The target is phage tail protein I from an Acidobacteriota bacterium, possibly a single domain of it: MSTELDRLYRGPDPGELPFGGVGTIILDAVCREPAPEVLERVRSVLSVVATKTRSTWPSDTEWQELLPPWFSAKLRVYTQAESDEIMARRRRKGWFEIPWDYGSWLDGIKERVWQWWRADIDGPYLRIELALESWPYSVGALEYLIKAAGARTVSVKE

The starting binder is an antibody Fv: VH: QVQLVQSGAEVKKPGSSVKVSCKASGGSFSIYRYSWVRQAPGQGLEWMGGIIPIFGKTNYAQKFQGRVTITADESTSTAYMELSSLRSEDTAVYYCARYEFSKKTGRIKGAVWGQGTLVTVSS VL: AIRMTQSPSSVSASVGDRVTITCRASQGYSELFAWYQQKPGRAPKLLISTTSRLQSGVPSRFSGGGSGRGFTLTISSLQLEDFATYYCQQFWGSLETFGQGTKVEIK

Predicted complex (target, then binder):
Amino acid sequence: MSTELDRLYRGPDPGELPFGGVGTIILDAVCREPAPEVLERVRSVLSVVATKTRSTWPSDTEWQELLPPWFSAKLRVYTQAESDEIMARRRRKGWFEIPWDYGSWLDGIKERVWQWWRADIDGPYLRIELALESWPYSVGALEYLIKAAGARTVSVKE
Amino acid sequence: QVQLVQSGAEVKKPGSSVKVSCKASGGSFSIYRYSWVRQAPGQGLEWMGGIIPIFGKTNYAQKFQGRVTITADESTSTAYMELSSLRSEDTAVYYCARYEFSKKTGRIKGAVWGQGTLVTVSS
Amino acid sequence: AIRMTQSPSSVSASVGDRVTITCRASQGYSELFAWYQQKPGRAPKLLISTTSRLQSGVPSRFSGGGSGRGFTLTISSLQLEDFATYYCQQFWGSLETFGQGTKVEIK
């Protein structure tokens, strides 16, 4: 049985099936930067994540040392006042995008119900398969990482 | 049309346990998420835990960890919630809810709720 | 643990008014967000799933929006039957959290 860390680099073992019998989901990324470089950046973050479990999960402070600096720079720590102002603005103006909160990204990854299965590259396209452990699922934290790594768009294949 | 029918009201003494059933009729049982949510008189909704029978995996709210046990019996299409070491503040209506999700999008497609089961804890 | 904070806790409004309820998660992110209507003595009724997906049979005056940590429910023209308590709900991995509720009262 392959581990998630093994699958990040080598995919599943030949003939290996995802657990739970529910198959995989597919994320399609269109890369602005070269797809192999995007994939390697994603792997640089997820290889650390894949070594941790809920019981071994580092504190937020410990994660500051564990995450590659290029990705940590894409995350924010919002004060309560900043968070309140963002909510007030969203009430007035509707939804708008902001950089991900550091704790929110870490919580999303800690509580993920997906595991990396395999990835394939075809020109500017990066396709990532994820095995599901449960549903509902959210891939937002992963999508943010892939965009931060150099993808223009990321979507779940319909 | 799917219905969730829960067991009847119960009166319990402090320190005892209660086990509430939730029988699903109409359609598949094992592929949906079944959650237990309680509501004390005049209070809001409080999630207790849930199960997806096909995975056999249960998850509990931290507040109830150690006191709640959620199970499912696929042969009878019935989910169960057992709450132990009852206290007066556990007096509430206990609901089961079934959620349907799109595998393709991961999103919520719908929800069905049981009628609720009043559990009264008094000495 | 994730906390969902609704605002306001209650609102008094007249028929025809526009009412907006907000919900903020203390942590996390997810478009896996829902709004419920509950009338006294009844089970909650799902109105909007996945932040903005209106459930079958729900009037079009209800709409939802938001993502990440901040979400809204809007009733564009309040009707008498909309007197109820409204709850937000978020799914977070295998966990769920409800907001504390917002009571909408008709003036």
């Amino acid at each position: 049985m392959s581990t998630e860390l093994d699958r990040l680099y080598r995919g599943p073992d030949p003939g290996e099936l995802p657990f739970g019998g529910v198959g995989t989901i597919i994320l399609d990324a269109v890369c602005r930067e070269p797809a192999p470089e995007v994939l390697e950046r994603v792997r640089s973050v997820l290889s650390v994540v894949a070594t941790k479990t809920r019981s071994t999960w580092p504190s937020d402070t410990e994660w500051q040392e564990l995450l590659p600096p290029w990705f940590s720079a894409k995350l924010r720590v919002y004060t309560q006042a900043e968070s309140d102002e963002i909510m007030a603005r969203r009430r007035r103006k509707g939804w708008f995008e902001i950089p991900w909160d550091y704790g929110s990204w870490l919580d999303g990854i800690k509580e993920r119900v997906w595991q990396w299965w395999r990835a394939d590259i075809d020109g500017p396209y990066l396709r990532i398969e994820l095995a599901l452990e449960s549903w509902p699922y959210s891939v937002g934290a992963l999508e943010y990482l892939i965009k931060a790594a150099g993808a223009r768009t990321v979507s779940v294949k319909e | 049309q799917v219905q969730l029918v829960q067991s009847g009201a119960e009166v319990k003494k402090p320190g005892s346990s209660v086990k509430v059933s939730c029988k699903a009729s109409g359609g598949s049982f094992s592929i949906y998420r079944y959650s237990w949510v309680r509501q004390a008189p005049g209070q809001g909704l409080e999630w207790m835990g849930g199960i997806i029978p096909i995975f056999g995996k249960t998850n509990y709210a931290q507040k109830f960890q150690g006191r709640v046990t959620i199970t499912a019996d696929e042969s009878t299409s019935t989910a169960y919630m057992e709450l132990s070491s009852l206290r007066s503040e556990d007096t509430a209506v206990y609901y089961c809810a079934r959620y349907e999700f799109s595998k393709k999008t991961g999103r919520i497609k719908g929800a069905v709720w049981g009628q609720g089961t009043l559990v009264t804890v008094s000495s | 643990a994730i906390r969902m904070t609704q605002s306001p806790s209650s609102v008094s409004a007249s028929v025809g008014d526009r009412v907006t309820i907000t919900c903020r998660a203390s942590q996390g992110y997810s478009e896996l967000f829902a709004w419920y209507q509950q009338k006294p003595g009844r089970a909650p009724k799902l109105l909007i799933s996945t932040t903005s997906r209106l459930q079958s049979g729900v009037p079009s005056r209800f709409s939802g929006g938001g993502s990440g940590r901040g979400f809204t429910l809007t009733i564009s023209s309040l009707q008498l039957e909309d007197f109820a308590t409204y709850y937000c709900q978020q799914f977070w991995g295998s966990l769920e959290t409800f907001g504390q509720g917002t009571k909408v009262e008709i003036k």

The site centers on the target's Glu133–Ser138 loop, flanked by Val22 and by a largely helical surface bearing Trp100, Asp107 and Glu111. Binder residues are marked heavy or light and numbered sequentially along each chain; unmarked residues are the target's. Every structure and verdict here comes from computation, with no affinity measured. Each variant is compared with its parent, the best design so far, and substitutions carry forward only where stated.

Problem: Heavy Phe55 covers target Gly20, Val22 and Glu133–Trp135, and heavy Lys57 grazes Glu133. Light Gln27 contacts Asp107, and the light Gly28 backbone hydrogen-bonds to Ser104. Which way, if any, would heavy Phe55Leu/Lys57Tyr with light Gln27Glu/Gly28Ala move binding?

Solution: Sharply downward, by prediction. No reliable pose emerges. Glutamate near Asp107 may be repelled, but any of the four substitutions could contribute.

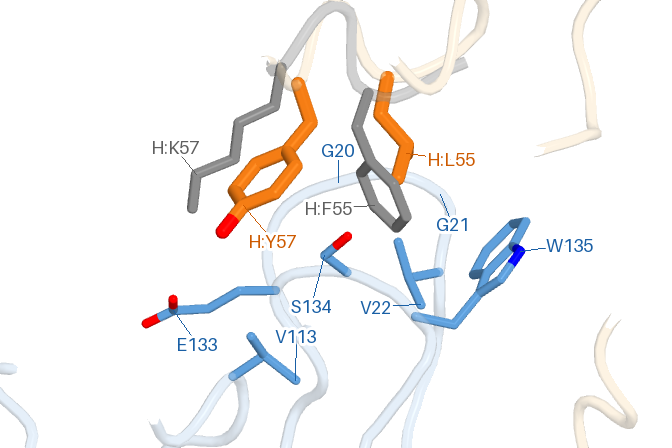
Heavy Phe55Leu/Lys57Tyr near target Val22 and Glu133–Trp135, with old side chains gray, new ones orange and target residues blue. The close-ups each come from a single predicted structure, whose polar contacts are dashed; a bond that most other predictions lack is treated as absent in the text.

Problem: Light Tyr29, in CDR-L1, rests on target Trp100. Where does light Tyr29Thr, paired with heavy Phe55Leu, land relative to the parent?

Solution: On par in the model. Heavy Leu55 keeps Val22 and Ser134, light Thr29 only brushes Ser104, and heavy Ile31 loses its backbone hydrogen bond to Trp135. Despite the thinner contacts, neither ring appears essential here.

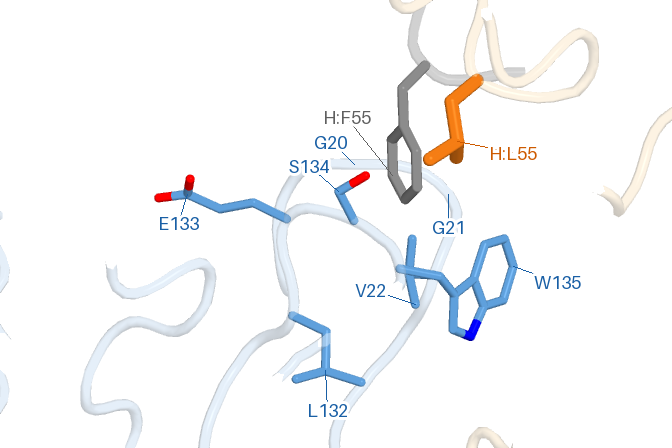
Heavy Phe55Leu beside target Val22 and Ser134.

Problem: Heavy Ile31 bonds through its backbone to target Trp135, while light Leu32 lies against Pro136–Ser138. Would heavy Ile31Val with light Leu32Arg make the binder better?

Solution: Probably not; it looks far worse, with no dependable pose. A charged arginine plausibly suits the proline and tyrosine surface poorly, though it is not tested alone.

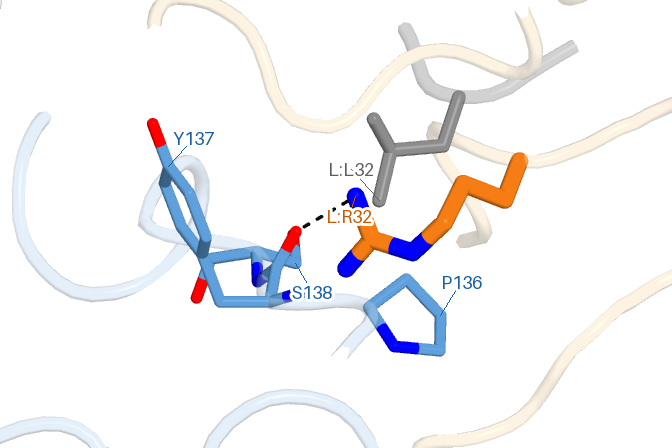
Light Leu32Arg beside target Pro136, Tyr137 and Ser138.

Problem: Light Phe91, in CDR-L3, sits on target Pro136, and light Tyr29 on Trp100. In what direction, if any, would light Tyr29Trp/Phe91Gly shift binding?

Solution: Predicted binding falls steeply, and the model cannot settle on a pose. Glycine removes a ring that suits proline, and tryptophan may crowd its neighbors.

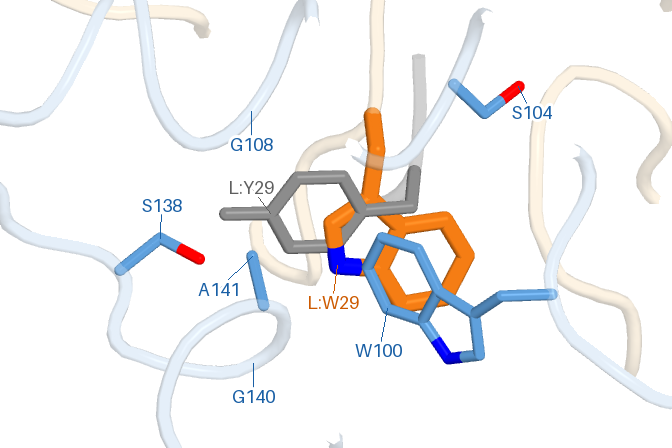
Light Tyr29Trp near target Trp100, Ser104 and Ser138.

Problem: Heavy Lys109 and light Arg53 make no lasting contact, light Leu32 covers target Pro136–Ser138, and light Gly93 skims Glu111, Val113 and Pro136. Where does heavy Lys109Leu with light Leu32Phe/Arg53Ser/Gly93Ser land?

Solution: About level with the parent, as computed. Light Phe32 keeps the same partners, and light Ser93 hydrogen-bonds to target Arg54 and Glu111. Heavy Arg33 gains a bond to Trp135, but light Arg24 loses its Asp84 salt bridge, so gains and losses may cancel.

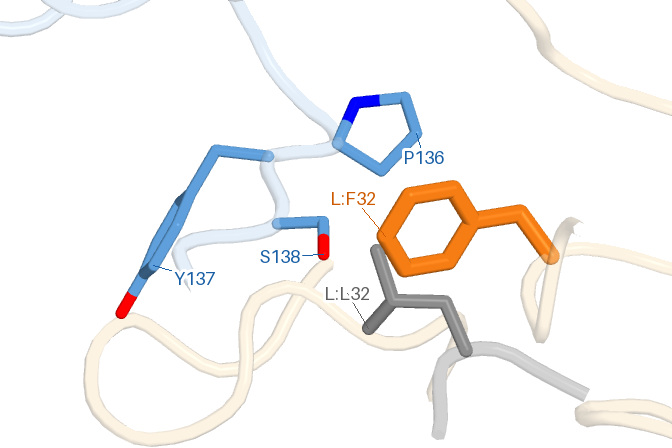
Light Leu32Phe beside target Pro136, Tyr137 and Ser138.

Problem: Heavy Lys104, in CDR-H3, touches target Glu158 and bonds through its backbone to Tyr137. Light Gln27 meets Asp107, while light Leu32 and Phe91 share Pro136. Would heavy Lys104Pro with light Gln27Leu/Leu32Gln/Phe91Leu be an improvement?

Solution: Probably not; it looks much worse and has no trustworthy pose. Proline constrains the backbone and lacks an amide hydrogen, which could disturb the Tyr137 bond. The nonpolar cover over Pro136 may also suffer.

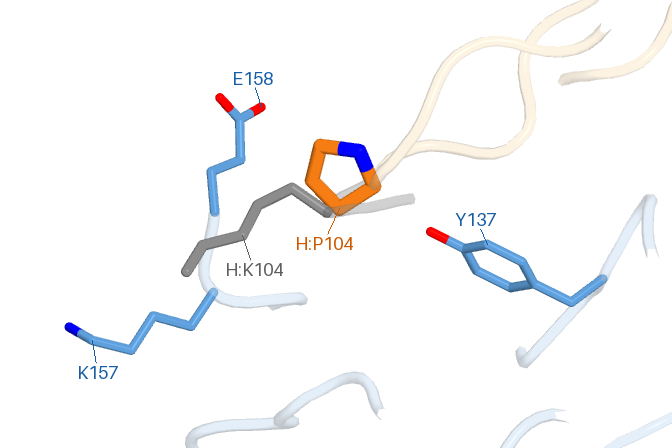
Heavy Lys104Pro near target Tyr137 and Glu158.

Problem: Heavy Ile31 has its backbone bond to target Trp135, heavy Arg33 grazes Trp135 and Pro136, and light Ser94 grazes Val113 and Ser134. Which way, if any, would heavy Ile31Lys/Arg33Ser with light Ser94Thr move binding?

Solution: Downward, the model predicts, with no convincing pose. Serine may be too short to replace arginine's reach toward Trp135, though its role is not isolated.

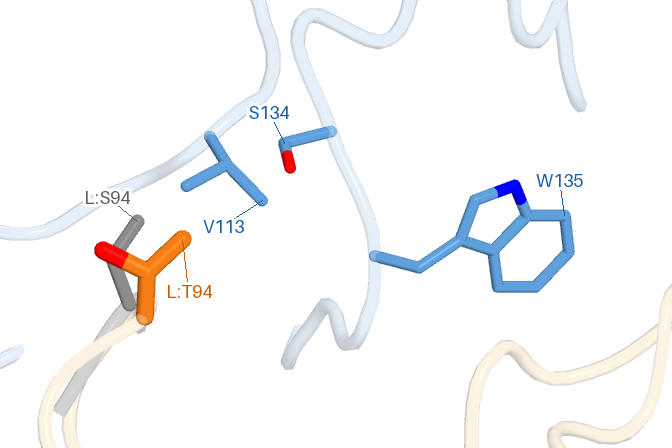
Light Ser94Thr near target Val113, Ser134 and Trp135.

Problem: Light Trp92 lies against the target's acidic Asp107 and Glu111, and heavy Ile31 bonds to Trp135. Where does heavy Ile31Glu with light Trp92Thr stand against the parent?

Solution: Above it, by prediction, and it becomes the parent. Light Thr92 keeps Glu111. Heavy Glu31 hardly reaches Trp135, but heavy Arg33 now hydrogen-bonds to that residue's backbone. A small polar side chain may suit the acidic helix better than an indole, though the two substitutions share the credit.

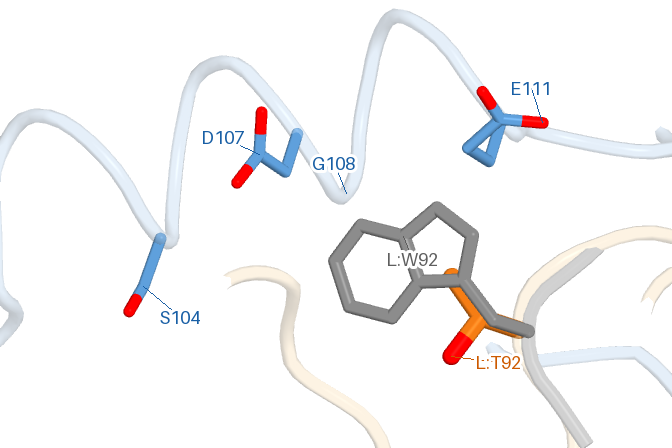
Light Trp92Thr beside target Asp107 and Glu111.

Problem: Heavy Thr58 has no stable contact. Heavy Lys103 leans on target Trp135 and bonds through its backbone to Tyr137, while light Tyr29 touches Trp100 and Ser104. Would heavy Thr58Ala/Lys103Arg with light Tyr29Phe make the binder better?

Solution: Probably, yes, and all three carry forward. Heavy Arg103 keeps the Tyr137 bond, light Phe29 sits between Trp100 and Ser138, and light Leu32 gains contact with Ser138. Shedding the hydroxyl may let the ring nestle more closely.

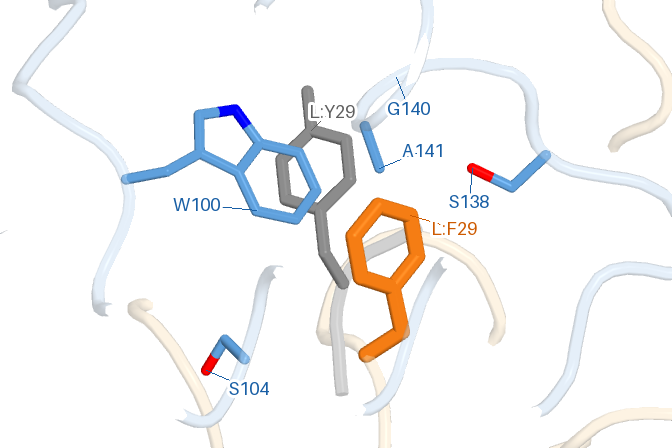
Light Tyr29Phe near target Trp100, Ser104 and Ser138.

Problem: The light Gly28 backbone now bonds to target Asp107, light Leu32 spans Pro136–Ser138, and light Gly93 skims Glu111 and Val113. In what direction, if any, would light Gly28Phe/Leu32Ile/Gly93Ser take binding?

Solution: Far downward in the model. Light Phe28 meets Trp100 instead of Asp107, light Ile32 retains only Pro136, and light Ser93 touches Val113. Hydrogen bonds from heavy Gly106 to Tyr137 and light Glu31 to Ser138 vanish. Added bulk or branching may displace CDR-L1.

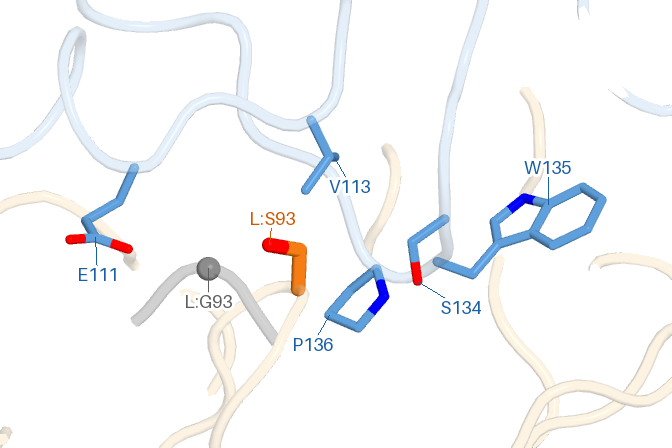
Light Gly93Ser near target Glu111, Val113 and Pro136.

Problem: Heavy Phe55 covers target Val22 and Glu133–Trp135, light Leu32 covers Pro136–Ser138, and light Ser94 brushes Val113 and Ser134. Where does heavy Phe55Tyr with light Leu32Phe/Ser94Thr land?

Solution: Below the parent, as predicted. Heavy Tyr55 touches only Gly20 and Val22, light Phe32 keeps its partners, and light Thr94 skims Ser134. The hydroxyl may push the ring off the loop, but leucine also gave up contacts there without a net penalty, so the cause is uncertain.

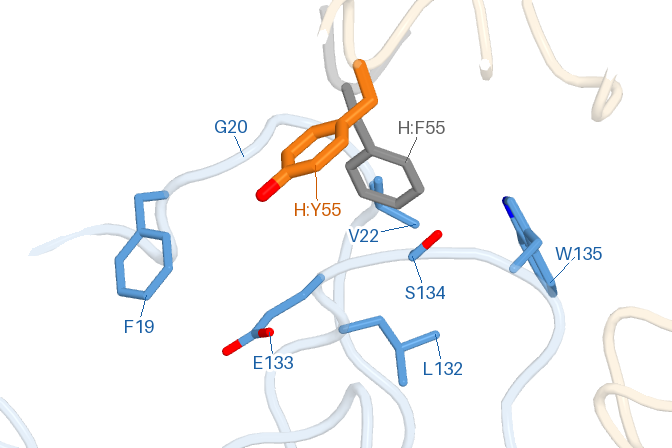
Heavy Phe55Tyr near target Gly20, Val22 and Glu133–Trp135.

Problem: Heavy Arg103 bonds through its backbone to target Tyr137, and light Gly93 lies just within reach of Glu111 and Val113. Would heavy Arg103Lys with light Gly93Leu help?

Solution: Probably not; it looks far worse. Heavy Lys103 scarcely contacts Tyr137, and light Leu93 presses on Glu111. Heavy Arg33 loses its Trp135 bond, and light Glu31 comes close to the like-charged Glu143. Since lysine served in earlier parents, leucine's bulk is the likelier cause.

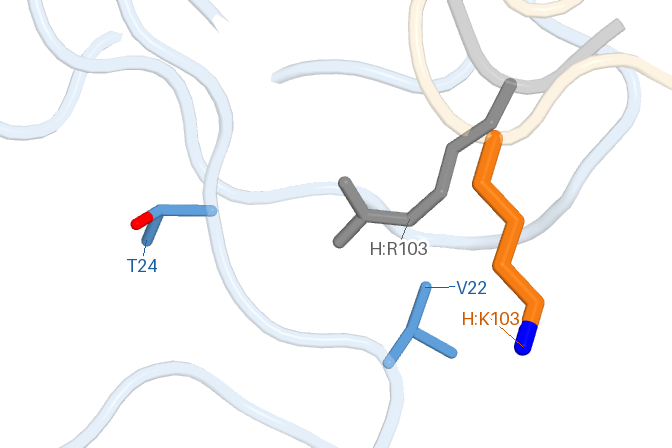
Heavy Arg103Lys near target Val22 and Thr24.

Problem: Heavy Ile54 and Lys57, in CDR-H2, and light Thr51 and Leu95 make no sustained contact with the target. Which way, if any, would heavy Ile54Asn/Lys57Thr with light Thr51Asn/Leu95Arg move binding?

Solution: Upward, by prediction, making this variant the parent. The new residues also stay clear of the target, so contacts do not explain the gain.

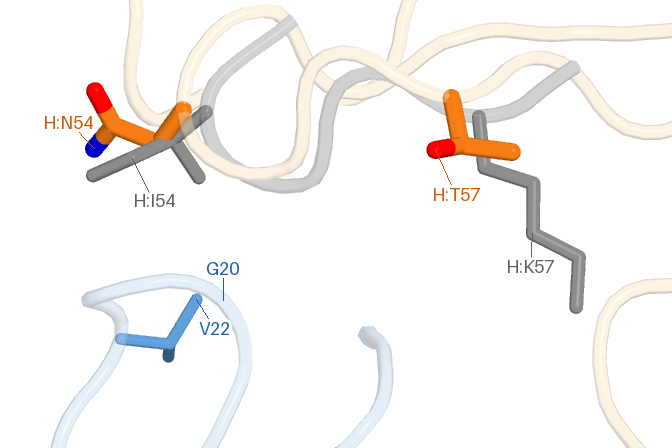
Heavy Ile54Asn/Lys57Thr with target Gly20 and Val22.

Problem: Heavy Arg33 bonds to the target's Trp135 backbone. Light Phe29 contacts Trp100, Asp107, Gly108 and Ser138, and light Thr92 touches Glu111. Where does heavy Arg33Ala with light Phe29Tyr/Thr92Phe fall relative to the parent?

Solution: Far below it in the model. Heavy Ala33 loses contact, light Tyr29 reaches only Trp100 and Ser104, and light Phe92 lies against Asp107 and Glu111. Each undoes a feature that arrived with an earlier gain, so all three may contribute.

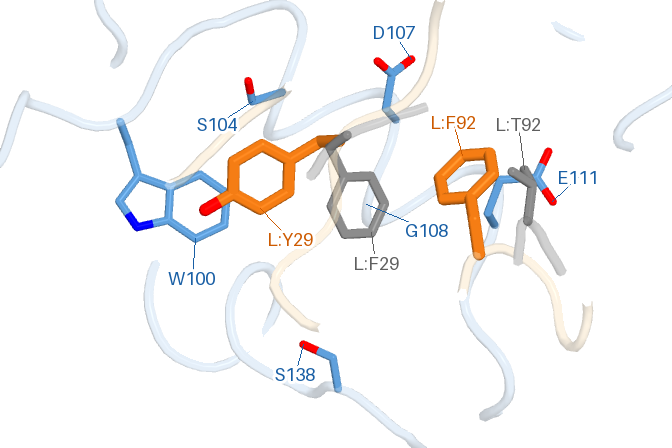
Light Phe29Tyr/Thr92Phe near target Trp100, Asp107, Glu111 and Ser138.

The best design carries heavy Ile31Glu/Ile54Asn/Lys57Thr/Thr58Ala/Lys103Arg and light Tyr29Phe/Thr51Asn/Trp92Thr/Leu95Arg. It is predicted to bind far better than the start, with a confidently modelled interface: VH: QVQLVQSGAEVKKPGSSVKVSCKASGGSFSEYRYSWVRQAPGQGLEWMGGIIPNFGTANYAQKFQGRVTITADESTSTAYMELSSLRSEDTAVYYCARYEFSRKTGRIKGAVWGQGTLVTVSS VL: AIRMTQSPSSVSASVGDRVTITCRASQGFSELFAWYQQKPGRAPKLLISTNSRLQSGVPSRFSGGGSGRGFTLTISSLQLEDFATYYCQQFTGSRETFGQGTKVEIK

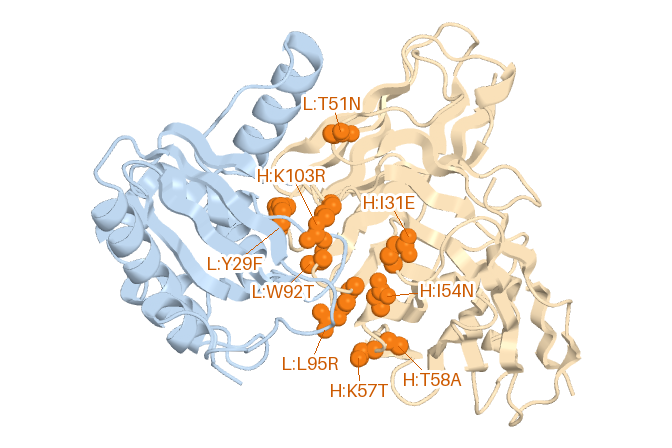
The final complex, with the target pale blue, the binder pale orange and side chains that differ from the start as orange spheres.

The predictions favor nonpolar cover for the target's Glu133–Ser138 loop, from heavy Ile52, Phe55 and Phe101 and light Leu32 and Phe91. Hydrogen bonds complete the hold: heavy Arg33 reaches the Trp135 backbone, the backbones of heavy Arg103, Lys104 and Gly106 engage Tyr137, and light Glu31 meets Ser138. Alongside, the models prefer phenylalanine at light 29 against Trp100, small residues at light 28, 92 and 93, and light Arg24 and Arg69 paired with Asp84 and Asp107.

They disfavor variants that shorten heavy Arg33, put proline at heavy 104, make light 32 polar, shrink light Phe91 or add bulk at light 28 or 93. Because substitutions always came in groups, each of these preferences remains an inference.